Editing a minibinder against an Anaerococcus ATPase domain protein

The target was a histidine kinase/HSP90-like ATPase domain-containing protein from Anaerococcus.

Target sequence: MDTISLTIPPKTIYLKSMRLLAASLASDIGFDIEEVEDIRVVVSEAINYKMSDRNIKINFYTKENLMKVEVIGKDREIEEENLKIKQIILEQLADKVEVFEDKIILTKEK

Starting minibinder: MEEEVSFLLRLSERKFRRFLKILKALKKFLGRNYYEFVEVKGGTFEVKVRVSKKLKEYFLRIFQ

Here is the predicted structure of the unmutated complex.
């Protein structure tokens, strides 16, 4: 399983770069166009959730037909009722969405 | 007091089917339907969505 690790400043201009990287990786490892779009969305939203005043660390773990993305950082929003709604939505786009105190782990398997 | 807003999503058929799948899950787990109606115009699905103001930007990012 290959690993790609990045640290980005908490600025929305870098979300475009992360979306492009996620899409490129997903496409290269065998996901179809709809799955790639879903991966772009879930990765972007996980990073948005960590868009605070601190840097965000992102780990991509890849192998054929499997992508796991770990987004590490300080939460932008704390104890909002909308969190359950957002998690349900993301779970329709990824196979697993795990939310911990300091990170979010997304899993998509073909 | 959190205000709700209505807005339109203009979706292709494929994006509309994905939207409905997600809304079905939201109704199943939370008991609420977040869209009011759908109109079809020339292969485009216009969906009127009603959510809190905070969720509007999220819905726009997810579905468009």

Every structure and outcome here was computed, and none was confirmed by experiment.

Round 1. The starting binder, the first parent sequence, received Y to R at position 58 and R to H at position 61. In its second helix, Y58 had rested against target E45, K86 and I89, while R61 formed a salt bridge with E45. The variant was predicted to bind far worse. R58 took over the bridge but sat near target R76, so charge repulsion and lost packing may both have contributed.

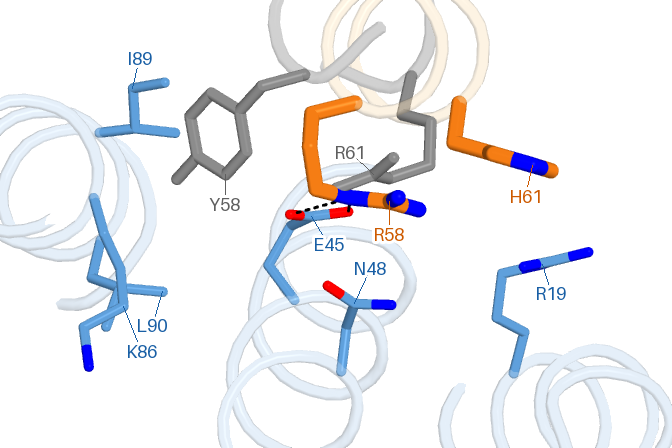
Y to R at position 58 and R to H at position 61, with old side chains gray, new ones orange, and target residues including E45, K86 and I89 blue. Each close-up shows one of several predicted models, with close polar atoms joined by dashes; the text counts only contacts that most of the models share.

Round 2. The edits were K to R at position 21, Y to E at position 58 and F to L at position 59. Binder K21 had grazed target Q92, and F59 had grazed target I89, where Y58 also packed. This design ranked far lower. R21 paired with target D38 and hydrogen-bonded to the Q92 backbone, but E58 and L59 made little contact, probably loosening the second helix's hold.

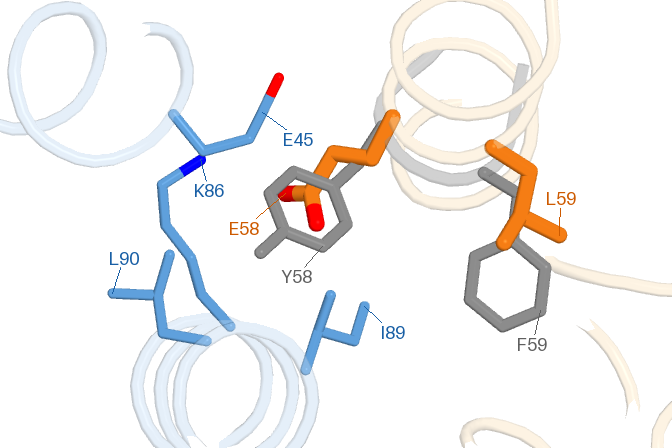
Y to E at position 58 and F to L at position 59, with target E45, K86 and I89.

Round 3. Y to W at position 34 came with I to R at position 62. Binder Y34, in a loop, had brushed target I85, while I62 lay against target E45 and I89. The pair was predicted to be severely damaging. No reliable pose emerged, though a long, charged side chain may fit poorly where isoleucine had packed.

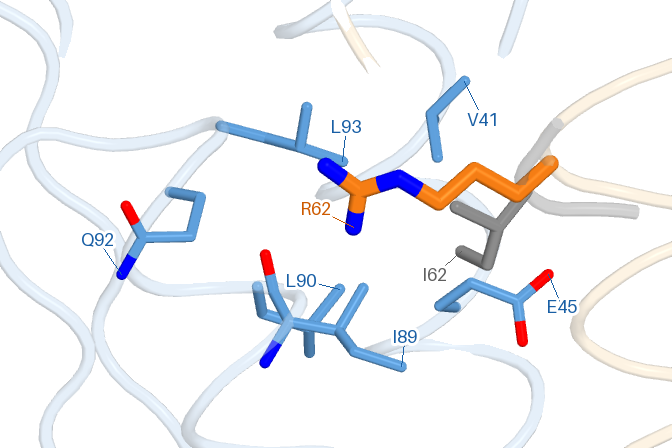
I to R at position 62, overlaid on the parent's pose near target V41, E45 and I89.

Round 4. Next came A to Q at position 25, F to R at position 29 and I to K at position 62. A25 had contacted target Q92, F29 target I88, and I62 target E45 and I89. The edits were expected to reduce affinity sharply. The binder could not be placed with confidence, so the positive charge at 62 was again only a suspect.

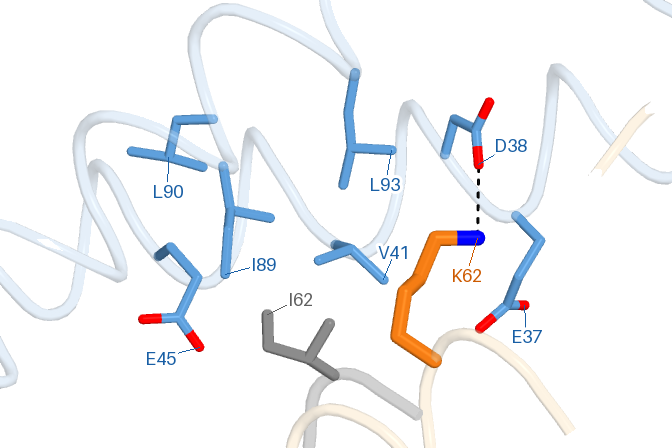
I to K at position 62, with target V41, E45 and I89.

Round 5. This round combined R to I at position 18, Y to L at position 58 and R to I at position 61. The arginines had paired with target D38 and E45, respectively, and Y58 had covered target K86 and I89. The result was a much poorer predicted binder. Its pose was uncertain, but removing the partners of both acidic residues was a plausible cause.

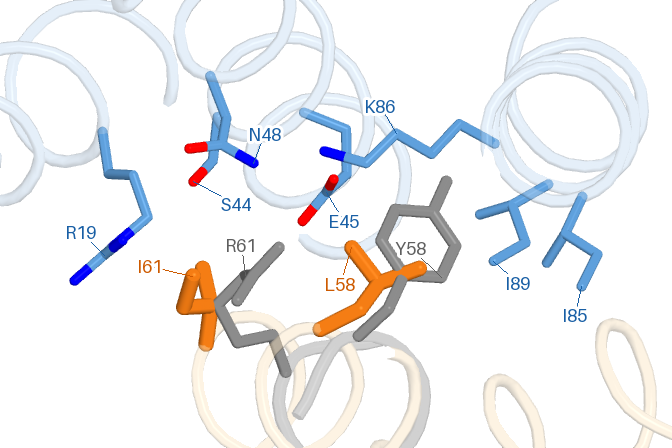
Y to L at position 58 and R to I at position 61, with target E45, K86 and I89.

Round 6. The binder received A to V at position 25, L to G at position 30 and R to G at position 61. A25 had touched target Q92, L30 target K84, I85 and I88, and R61 target E45. The variant ranked far lower and had no dependable pose. Glycine offers no side chain for packing and tends to destabilize helices, either of which could have mattered.

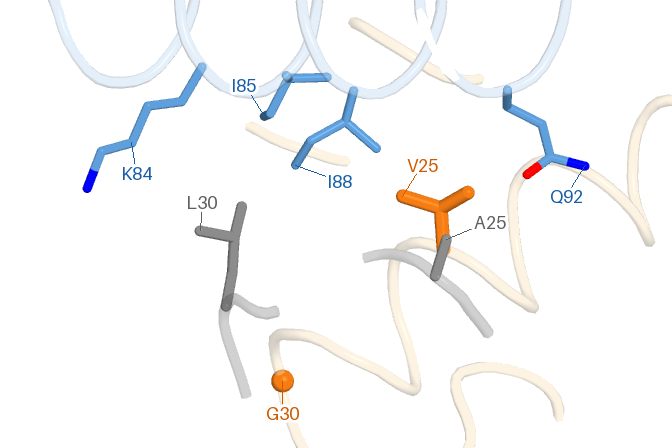
L to G at position 30 and A to V at position 25, with target I85, I88 and Q92.

Round 7. K to R at position 21 was paired with Y to M at position 58. K21 had only just reached target Q92, while Y58 met target E45, K86 and I89. This design was predicted to bind better and became the parent sequence. R21 bridged to target D38 and hydrogen-bonded to the Q92 backbone, while M58 settled against target N82 and K86. Flexible, uncharged methionine may have preserved packing that glutamate lost in round 2, though neither edit was tested alone.

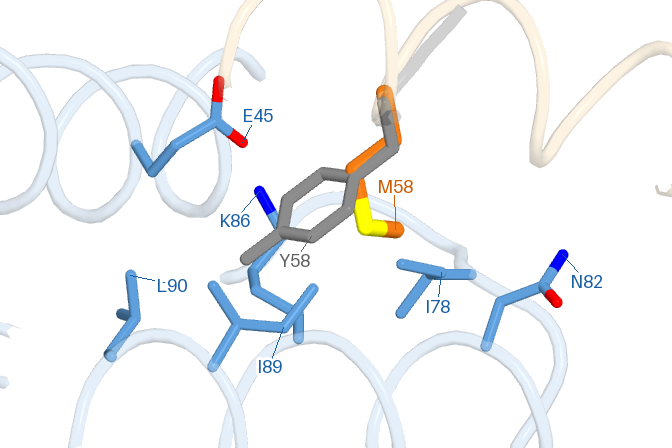
Y to M at position 58, with target N82, K86 and I89.

Round 8. The first helix received R to I at position 14 and L to I at position 23. R14 had leaned on target I33 and E34, while L23 had no lasting contact. The edits were predicted to be tolerated but were not kept. I14 held the same partners, suggesting that this contact did not need a charge.

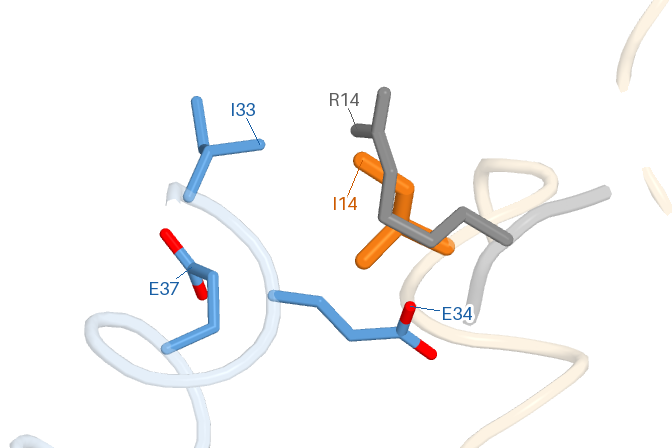
R to I at position 14, with target I33, E34 and E37.

Round 9. R to M at position 18 accompanied F to L at position 59. R18 had bridged to target D38 and touched L93, while F59 skimmed target I89. The combination was expected to reduce affinity greatly. M18 lay across target E37, D38, V41 and L93, and L59 made no stable contact. Since round 2 also replaced F59, its ring may have supported the binder's own fold.

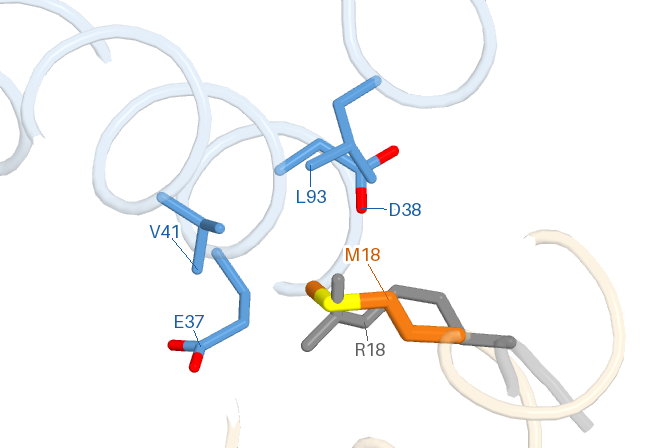
R to M at position 18, with target E37, D38, V41 and L93.

Round 10. R to M at position 18, again removing a bridge to target D38, was joined by K to T at position 54, where lysine had paired with target E79. The variant ranked about level, and the parent sequence stayed. M18 packed as before, and T54 met target N82. New packing may have offset the lost bridges, casting further suspicion on L59 in round 9.

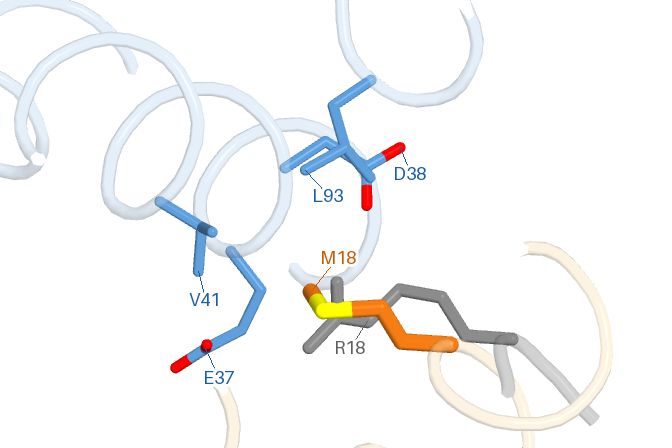
R to M at position 18, beside target E37, D38, V41 and L93.

Round 11. The edits were K to I at position 15, I to E at position 22 and L to I at position 26. K15 had brushed target E37, I22 had contacted target I89, Q92 and L93, and L26 target I85, I88 and I89. Together they were predicted to be highly damaging. E22 lost target L93 and I26 lost target I88. Placing a carboxylate against this hydrophobic patch was probably costly, although its effect was not isolated.

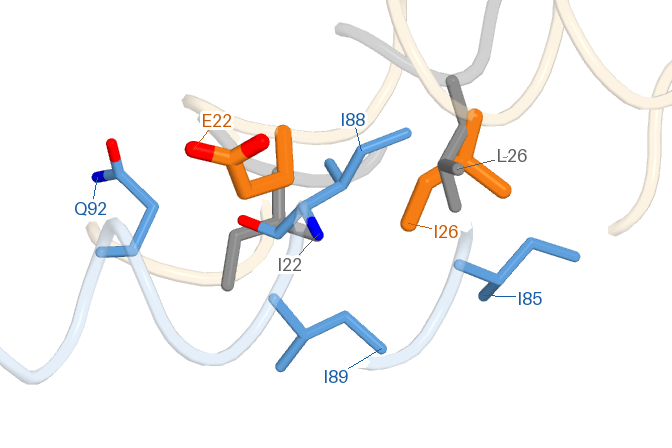
I to E at position 22 and L to I at position 26 near target I85, I88 and I89, with the parent overlaid on the new pose.

Round 12. This round tried L to V at position 8, R to M at position 18 and F to E at position 29. L8 had no regular target partner, R18 had engaged target D38 and L93, and F29 target I88. Predicted affinity was essentially unchanged, so the parent sequence remained. M18 repeated its packing and E29 still reached target I88, suggesting that an aromatic ring was dispensable there.

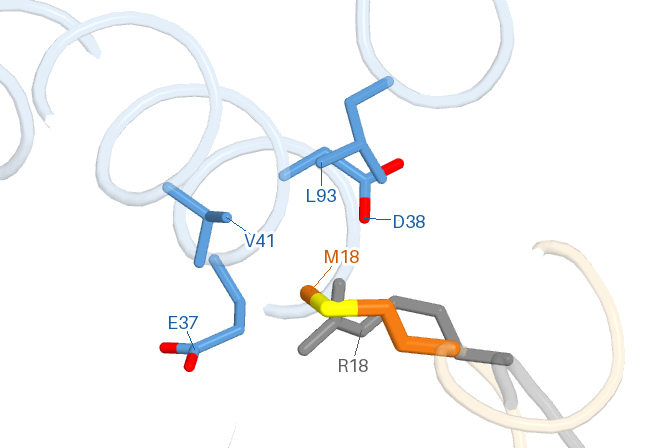
R to M at position 18, near target E37, D38, V41 and L93.

Round 13. R to M at position 18 and K to T at position 54 returned alongside L to I at position 55. The old residues had contacted target D38 and L93, E79, and I85, respectively. The set was expected to enhance affinity and was carried forward. M18 packed as before, I55 touched target N82 and I85, and binder E2, S52 and T54 hydrogen-bonded to N82. Only I55 distinguished this design from round 10, so its branching may have positioned the helix for those bonds.

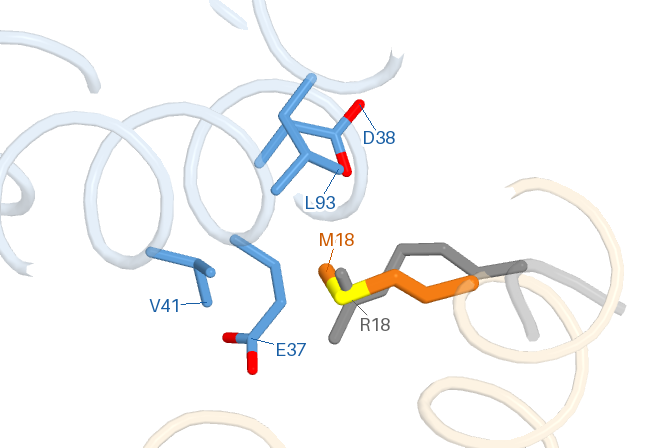
R to M at position 18, shown with target E37, D38, V41 and L93.

Round 14. F to H at position 29 came with V to E at position 40 and T to I at position 44. F29 had rested on target I88, while the other two sat in strands without persistent target contacts. The variant ranked higher and became the parent sequence. H29 still touched target I88 and nothing new formed, so the contacts did not explain the gain.

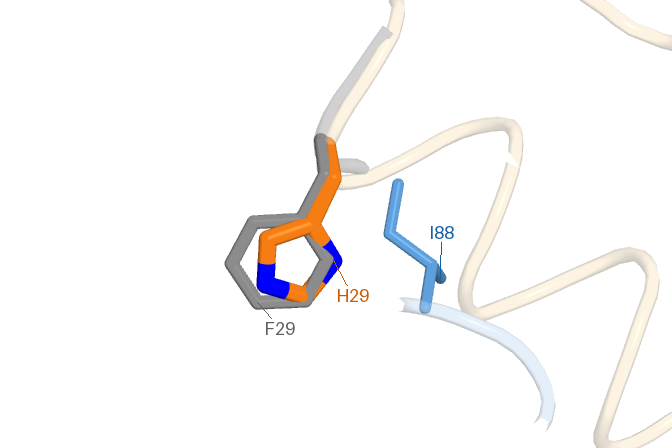
F to H at position 29, with target I88.

Round 15. The edits were L to M at position 26 and R to K at position 61. L26 had fitted against target I85 and I88, while R61 bridged to target E45 and hydrogen-bonded to N48. This was a poorer predicted binder. M26 kept only target I85, and K61 had no consistent partner. Lysine may have lacked arginine's reach and bonding geometry, though either edit could have been responsible.

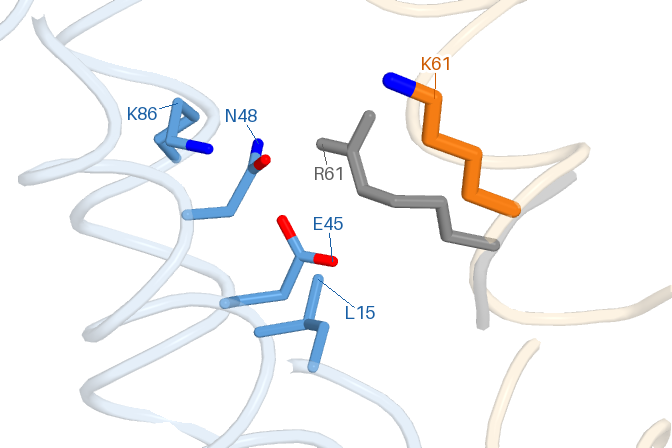
R to K at position 61, with target E45, N48 and K86.

Round 16. E to H at position 2 joined Y to L at position 34 and T to H at position 54. E2 and T54 had hydrogen-bonded to target N82, and Y34 had touched target I85. The design was predicted to bind worse. H2 and L34 disengaged, while H54 lay against target I78 and N82 without a hydrogen bond. Disrupting the polar network around N82 was a likely contributor.

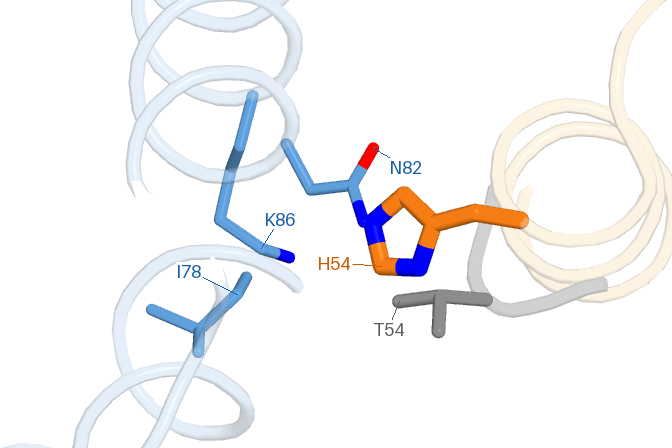
T to H at position 54, with target I78, N82 and K86.

The best design came from round 14 and ranked far higher than the start, combining the edits of rounds 7, 13 and 14.

Final sequence: MEEEVSFLLRLSERKFRMFLRILKALKKHLGRNYYEFVEEKGGIFEVKVRVSKTIKEMFLRIFQ

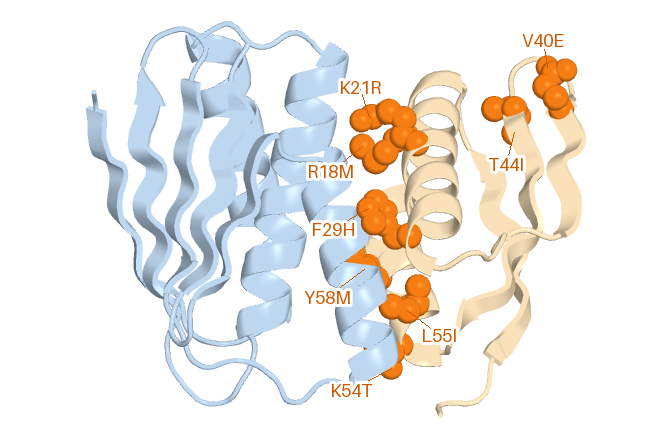
The final complex, with the target pale blue, the binder pale orange and side chains that differ from the start as orange spheres.

For this target, the predictions favored hydrophobic binder residues at 22, 26, 30 and 55 against the target helix bearing I85, I88 and I89. Methionine at 18 and 58 and isoleucine at 62 extended that packing toward target V41, K86 and L93. Around this core, the favored design placed arginines at 21 and 61 opposite target D38 and E45, and hydrogen-bonding side chains at 2, 52 and 54 around target N82. Binder positions 14 and 29 appeared more permissive.

The predictions disfavored designs with charge at binder positions 22, 58 or 62, glycine in the contacting helices, replacements for F59 or R61, or lost hydrogen bonds to target N82. Because those edits always came with others, each warning remains an inference.